The target is a YafQ family toxin of a type II toxin-antitoxin system from Desulfovibrionaceae.

Target sequence: MRFQFTRRFEQSFKKAHKRGKDIGKLEHIMDCIIQGQPLPPRCRDHLLEGNFKGVRECHVEPDWLLLYFQDADRIVFVDTGTHADLFR

Starting nanobody, numbered sequentially along the chain: QVKLEESGGGLVQAGGSLRLSCAASERLDDDAYMAWFRQAPGAEREFVAVIKWGGFISYYADSVKGRFTISRDNAKVTVYLQMNNLKREDTAVYFCAVIVGPTTSTRASEYDYWGQGTQVTVSS

The predicted pose of the binder on its target:
Amino acid sequence: MRFQFTRRFEQSFKKAHKRGKDIGKLEHIMDCIIQGQPLPPRCRDHLLEGNFKGVRECHVEPDWLLLYFQDADRIVFVDTGTHADLFR
Amino acid sequence: QVKLEESGGGLVQAGGSLRLSCAASERLDDDAYMAWFRQAPGAEREFVAVIKWGGFISYYADSVKGRFTISRDNAKVTVYLQMNNLKREDTAVYFCAVIVGPTTSTRASEYDYWGQGTQVTVSS
Repeated sequence: MRFQFTRRFEQSFKKAHKRGKDIGKLEHIMDCIIQGQPLPPRCRDHLLEGNFKGVRECHVEPDWLLLYFQDADRIVFVDTGTHADLFR
Repeated sequence: QVKLEESGGGLVQAGGSLRLSCAASERLDDDAYMAWFRQAPGAEREFVAVIKWGGFISYYADSVKGRFTISRDNAKVTVYLQMNNLKREDTAVYFCAVIVGPTTSTRASEYDYWGQGTQVTVSS
């Protein structure tokens, strides 16, 4: 599967690292998505509502989310952070 | 056309370290990705690691996670692969490659430009 990291995702990834988050948890979930493996049930992976056509949200931790887009051709890692960071 | 020149390969004992370098002949687009692949005798090219040129995020094959680190120096248009705790299974020709974004891949067939490769040999 082809995949991509947006500039916003990279900035938010760096912020999560600076906050002392366990980046290994995020990387594991990203590996599952890239390889097409099922996500752990605790991640509660789901499509976002409204104008976020194709954007999915999953939980790295209860208040640490990964936003990604996926279609037949590619995966786009869009953003990551707390609910407050992503949805103010 | 981008030309890639790898260096830093050699002979090393198991458990040792090597650092590979790959210099590109011209500036890369921020959306481009630089990657390392390797090819053991009789095998196909295997993905090792990739980094986005215009950023710092990277992705690694499971077999090298925790032992290898990809990094870059934008001013020198150069990518590096720091290889620690080397194992006999790491013996291969290591190739640098570039994919012209915005997407990347772990499949060698999707990459646009390739270096000539540098040999890494890990002895017991």

Every structure here is modeled, so each effect on binding is a prediction rather than a measurement.

## Candidate 1: positions 54, 57 and 59

We begin with G54->K, I57->L and Y59->G in the binder's CDR2, and predicted binding is much weaker. In the starting design, G54 only grazes the target's R7 and E10, but I57 rests against target F5, F9, E10 and F13, and Y59 against target F3, D31 and I34. The candidate has no reliable docked structure. Removing the tyrosine ring from a largely hydrophobic surface is a plausible cause, though we cannot separate the three replacements. The start remains our working design.

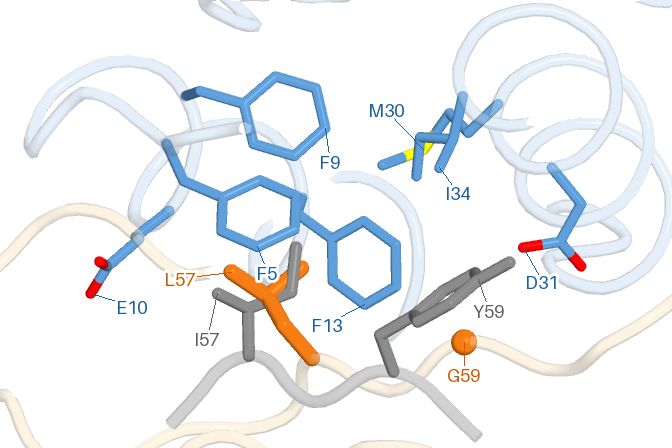
I57->L and Y59->G near target F5, F9, F13, D31 and I34, with old side chains in gray, new ones in orange and target residues in blue. Here and below, any dashes link polar atoms that lie close in one sampled model; the text goes by what most predictions agree on, which may be fewer bonds.

## Candidate 2: position 102

P102->S, in CDR3, gives a better predicted binder. Proline and serine both just brush the target's Q4, so the contacts do not explain the gain. Serine allows the backbone more freedom, which may help the loop settle. We carry S102 into the working design.

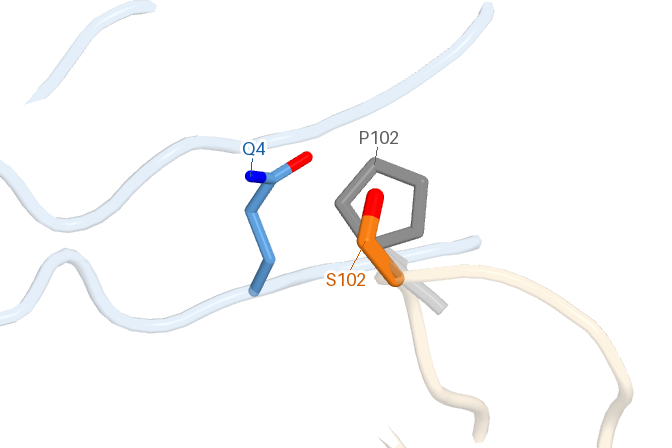
P102->S beside target Q4.

## Candidate 3: position 105

Next is S105->T in CDR3, which is predicted to be neutral. Serine makes only glancing contact with target M1 and F3, whereas threonine, with its extra methyl group, lies against target R2. Elsewhere, a salt bridge between binder D31 and target R7 disappears. We keep serine.

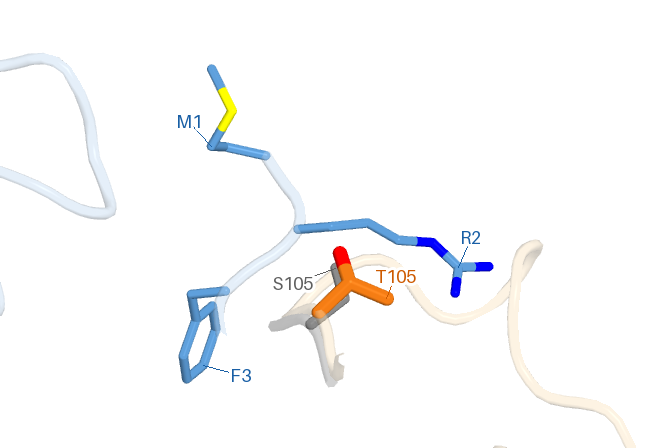
S105->T among target M1, R2 and F3.

## Candidate 4: positions 33 and 106

Y33->L in CDR1, together with T106->L in CDR3, is strongly disfavored by the calculation. In the working design, Y33 sits against target F5 and hydrogen bonds to its backbone; leucine makes no lasting contact. At 106, leucine turns a faint touch on target F3 and I34 into real packing.

Three other links go: binder D31 to target R7, binder K52 to the backbone of target F5, and binder T103 to target R2. The missing tyrosine looks like the likelier culprit, and we keep neither replacement.

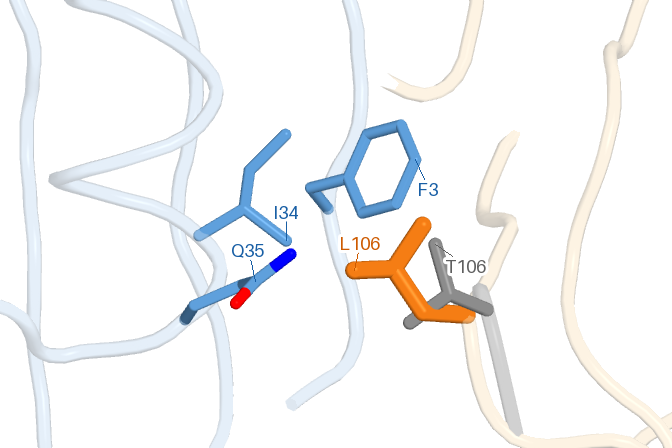
T106->L next to target F3, I34 and Q35.

## Candidate 5: positions 33, 99 and 106

With Y33->W in CDR1, plus I99->D and T106->F in CDR3, the nanobody is far less likely to bind, by the model. Tryptophan covers target Q4 and F5 but lacks the tyrosine's hydrogen bond to the F5 backbone. D99 forms a salt bridge with target R2, which isoleucine hardly reached, and F106 lies against target F3 and I34.

Binder T103 adds contacts with target R2 and F3, while binder Y59 leaves F3 and the bridge to target R7 breaks. More contacts need not mean a better design, and an aromatic ring alone may not suffice at 33. We set this candidate aside.

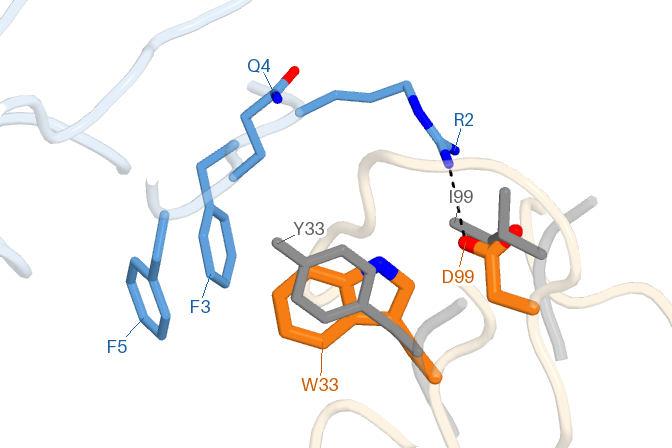
Y33->W and I99->D along target R2, F3, Q4 and F5.

## Candidate 6: positions 57, 59 and 99

Here we combine I57->M and Y59->D in CDR2 with I99->Q in CDR3. The result is a much poorer predicted binder, and the model cannot place it with confidence. I57 had nestled against target F5, E10 and F13, and I99 had only skimmed target R2. Y59 had covered target F3, D31 and I34 and hydrogen bonded to D31. Aspartate removes that ring and could put a negative charge beside the target's acidic D31, a reasonable suspect among the three changes. The working design stands.

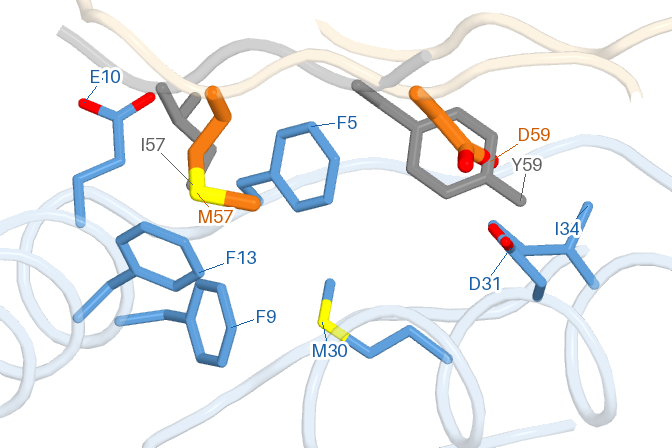
I57->M and Y59->D facing target F5, F9, F13, D31 and I34.

## Candidate 7: positions 99 and 106

I99->L and T106->Y, both in CDR3, leave predicted binding about the same. L99 makes fuller contact with target R2 than isoleucine does. Y106 reaches well beyond threonine, spanning target F3, I34 and Q35 and hydrogen bonding to target D31. Binder Y59, meanwhile, gives up its packing on D31 for contacts with target F5 and E27, and the R7 bridge is lost. The two tyrosines may be competing for one patch, so that gains and losses cancel. Neither replacement goes forward.

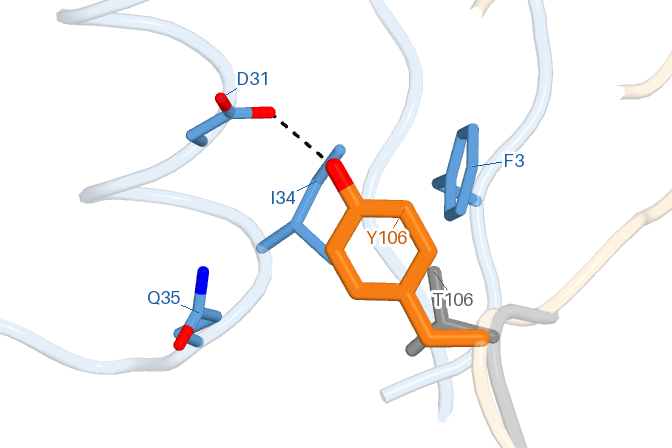
T106->Y with target F3, D31, I34 and Q35.

## Candidate 8: position 107

The calculation is indifferent to R107->K in CDR3. Both side chains are long and positively charged, and both merely graze target M1, so this position seems peripheral. Arginine stays.

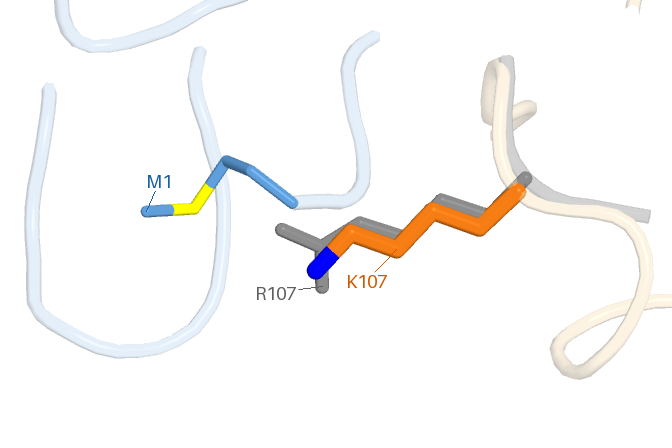
R107->K near target M1.

## Candidate 9: position 105

S105->N in CDR3 is predicted to be highly deleterious. Serine had only slight contact with target M1 and F3, yet with asparagine no dependable complex emerges. Those contacts do not account for so large an effect. Since threonine is tolerated, perhaps the loop needs a compact hydroxyl side chain beside T104, whose backbone pairs with that of target F3. We retain serine.

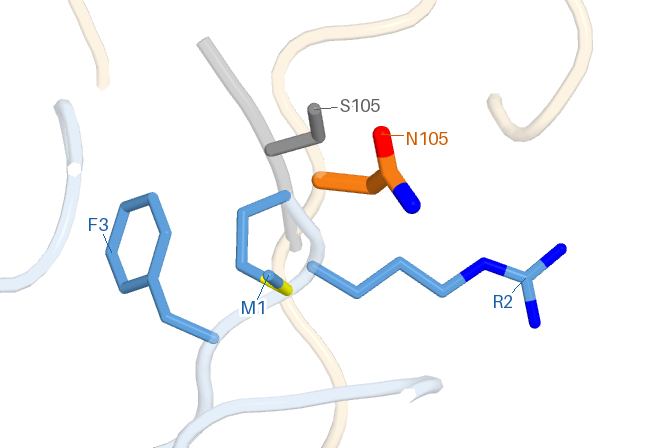
S105->N beside target M1, R2 and F3.

## Candidate 10: positions 33 and 59

Now we make Y33->P in CDR1 and Y59->A in CDR2, and predicted binding becomes far weaker. The model finds no convincing way to dock the pair. These replacements remove one tyrosine from target F5 and another from target F3, D31 and I34. Proline and alanine can supply neither the broad rings nor the hydroxyl groups, which probably explains the loss, although we cannot apportion it. Both tyrosines stay.

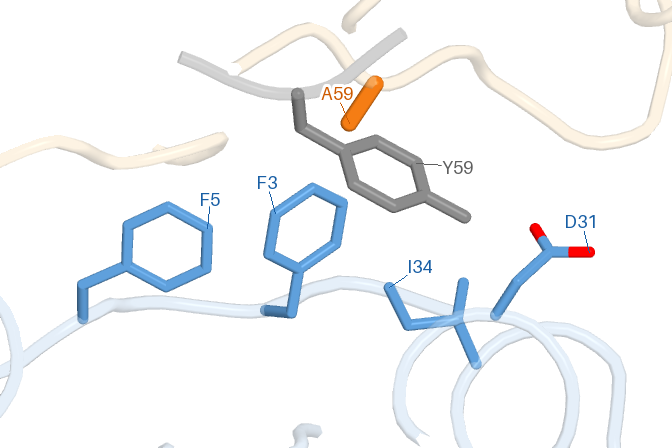
Y59->A facing target F3, F5, D31 and I34.

## Candidate 11: positions 32, 102 and 110

A32->Y in CDR1, with S102->P and E110->G in CDR3, is disfavored by the calculation. Position 32 has no steady contact either way, and P102 only brushes target F3 and Q4. Glycine at 110 gives up both the packing and the salt bridge that glutamate made with target R2.

Binder T103 gains contact with target F3 but loses its hydrogen bond to R2 and its packing on Q4, and the R7 bridge goes too. A looser hold on R2 and the reversal of our earlier gain at 102 could both contribute. We discard all three.

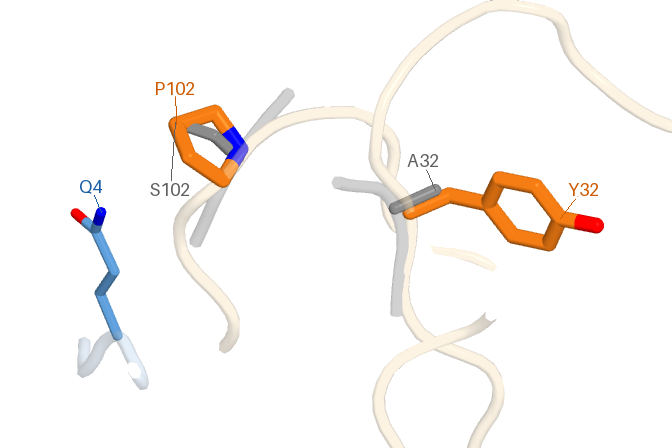
S102->P and A32->Y, shown with target Q4.

## Candidate 12: positions 33, 56 and 100

Y33->G in CDR1, F56->Y in CDR2 and V100->I in CDR3 produce a far poorer predicted binder. Glycine loses all steady contact with target F5. Y56 leans on target K14, without the backbone hydrogen bond that F56 made to target E10. Position 100 stays out of contact, and binder T103 gains a hydrogen bond to target Q4. Every candidate lacking Y33 has fared badly, which points to that tyrosine, though it is never changed alone. The working design is unchanged.

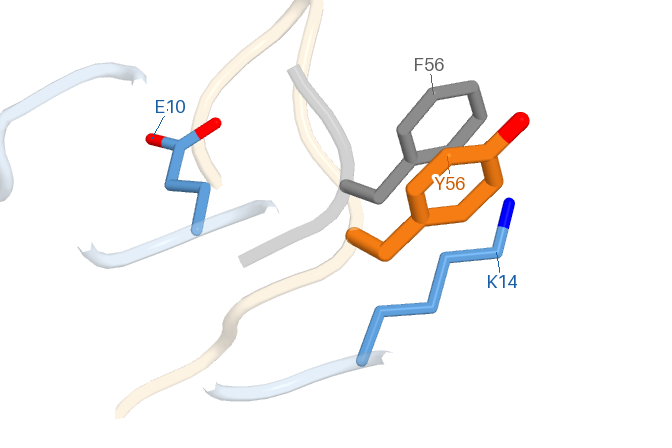
F56->Y beside target E10 and K14.

## Candidate 13: positions 34 and 106

With M34->I in CDR1 and T106->L in CDR3, predicted binding is stronger. Binder position 34 has no steady target contact before or after, so any effect there is presumably indirect. L106 fits against target F3 and I34, a hydrophobic pair that threonine scarcely reached. Binder T103 trades its hydrogen bond to target R2 for one to the F3 backbone and loses its packing on Q4.

The leucine is an appealing explanation, but it shares the result with the isoleucine. Its presence here also strengthens the suspicion that Y33->L hurt candidate 4. Both replacements join the working design.

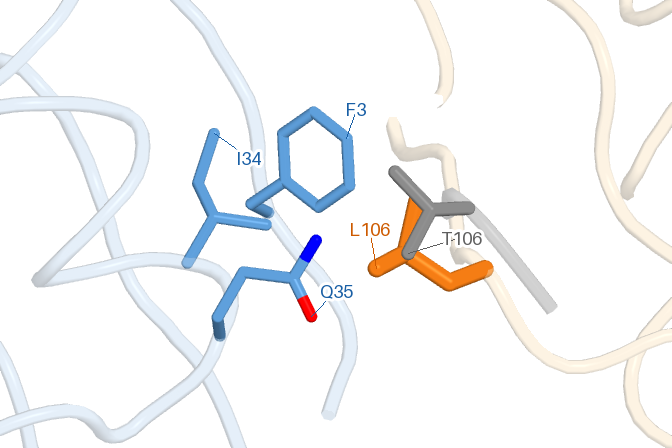
T106->L with target F3, I34 and Q35.

## Candidate 14: positions 52, 58 and 105

K52->P and S58->A in CDR2, along with S105->T in CDR3, are favored by the calculation. Lysine had a salt bridge to target E10 and a hydrogen bond to the backbone of target F5; proline exchanges both for nonpolar contact with F5. Position 58 makes no lasting contact, and in this background both serine and threonine at 105 lie against target R2.

Binder F56 now packs against E10, and binder T103 switches its hydrogen bond back to R2. Binder Y33 loses its packing on F5, and the R7 bridge disappears. These two salt bridges thus appear dispensable, though no single replacement can take the credit. We carry all three forward.

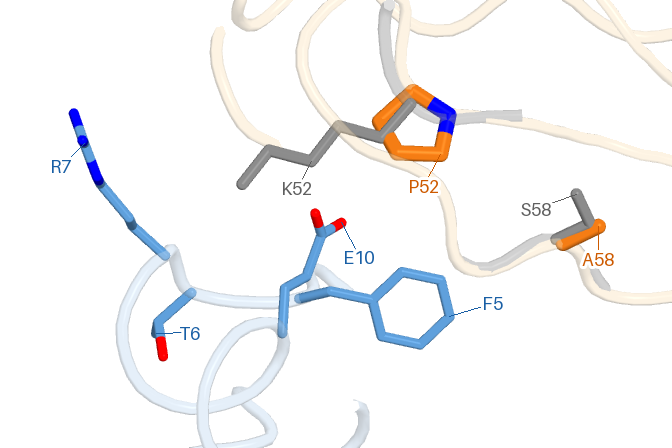
K52->P and S58->A near target F5, T6, R7 and E10.

## Candidate 15: position 103

T103->Q in CDR3 is about as likely to bind as the working design, by the model. Threonine hydrogen bonds to target R2 and lies across R2, F3 and Q4. The longer glutamine bonds to Q4 instead and extends to target R74, but leaves F3, while binder L106 slips off target I34. This looks like an even trade, and we keep threonine.

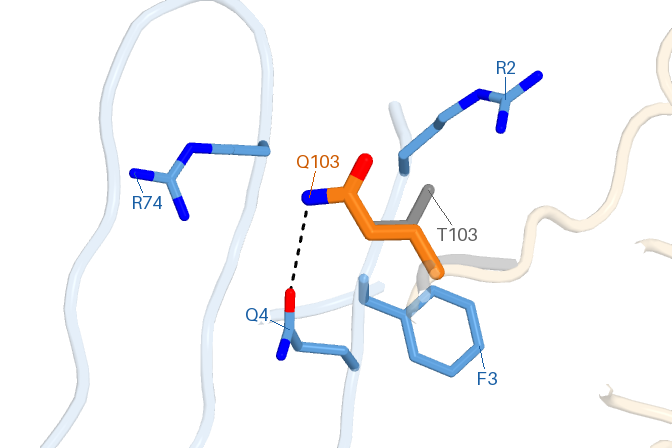
T103->Q among target R2, F3, Q4 and R74.

## Candidate 16: positions 52 and 102

Restoring two starting residues, P52->K in CDR2 and S102->P in CDR3, is predicted to be neutral. Lysine replaces proline's packing on target F5 with a backbone hydrogen bond, without recovering the E10 salt bridge. Position 102 still just skims target Q4. Binder I57 gains a backbone hydrogen bond to target E10, while binder F56 loses its packing on E10 and binder L106 its packing on target I34. The benefit of S102 may depend on its surroundings, or the two changes may offset each other. We keep P52 and S102.

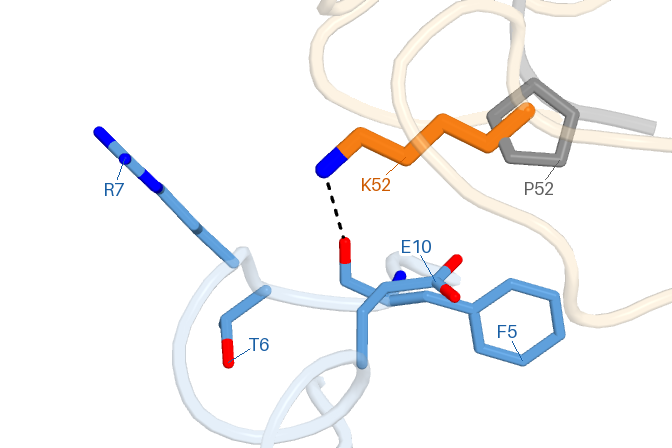
P52->K near target F5, T6, R7 and E10.

## Candidate 17: position 52

P52->T in CDR2 makes predicted binding weaker. Threonine gives up contact with target F5 and hydrogen bonds to target E10, while binder Y33 regains its packing on F5. Proline and lysine each engage F5, through packing or a backbone bond, so direct contact from position 52 may matter more than a bond to E10. Proline stays.

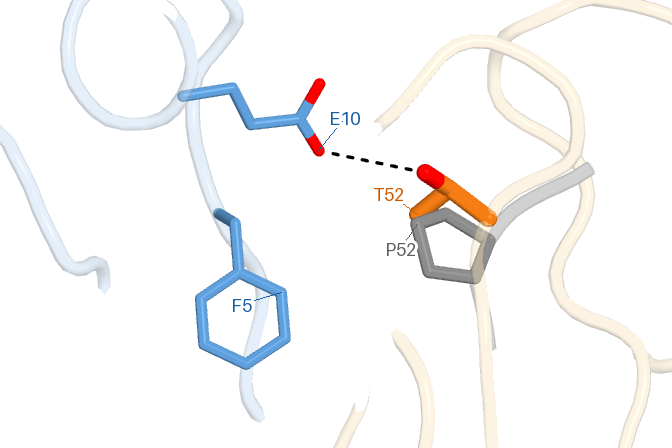
P52->T with target F5 and E10.

## The resulting design and the target's preferences

The best design overall is candidate 14, carrying M34->I, K52->P, S58->A, P102->S, S105->T and T106->L. It is a much better predicted binder than the start, with a confidently modeled interface.

Final sequence: QVKLEESGGGLVQAGGSLRLSCAASERLDDDAYIAWFRQAPGAEREFVAVIPWGGFIAYYADSVKGRFTISRDNAKVTVYLQMNNLKREDTAVYFCAVIVGSTTTLRASEYDYWGQGTQVTVSS

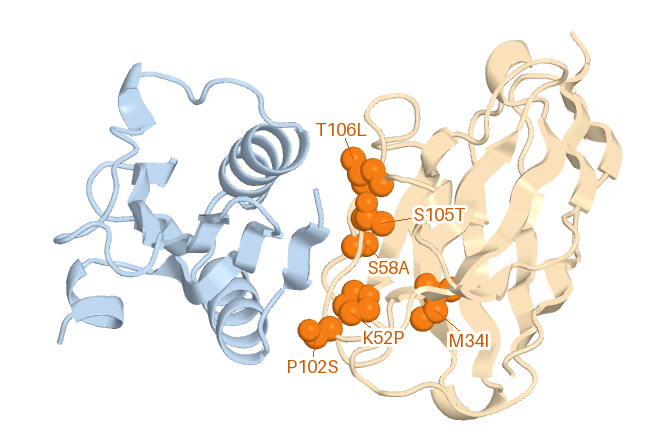
The final complex, with the target in pale blue, the binder in pale orange and side chains that differ from the start as orange spheres.

The predictions favor a binder that follows the target's strand from R2 to F5. Binder T104 pairs backbone to backbone with target F3, and binder Y33 lies on target Q4 while hydrogen bonding to the F5 backbone. Target R2 is held by an acidic residue at binder position 110, a polar one at 103, where threonine and glutamine both serve, and serine or threonine at 105.

Around that strand, the predictions favor hydrophobic cover. Binder I57 fills in against target F5, F9, E10 and F13, and binder F56 lies along target E10 and K14. Binder Y59 covers target D31 and I34 and hydrogen bonds to D31 and Q35, with binder L106 close by on target F3 and I34. Position 52 does best with a side chain that engages target F5.

The calculations argue against asparagine at binder position 105 and threonine at 52, each tested alone. They also caution against replacing Y33 or Y59 or stripping the side chain from E110, although that evidence comes from combined replacements. An added salt bridge or hydrogen bond is not, by itself, a sign of stronger predicted binding.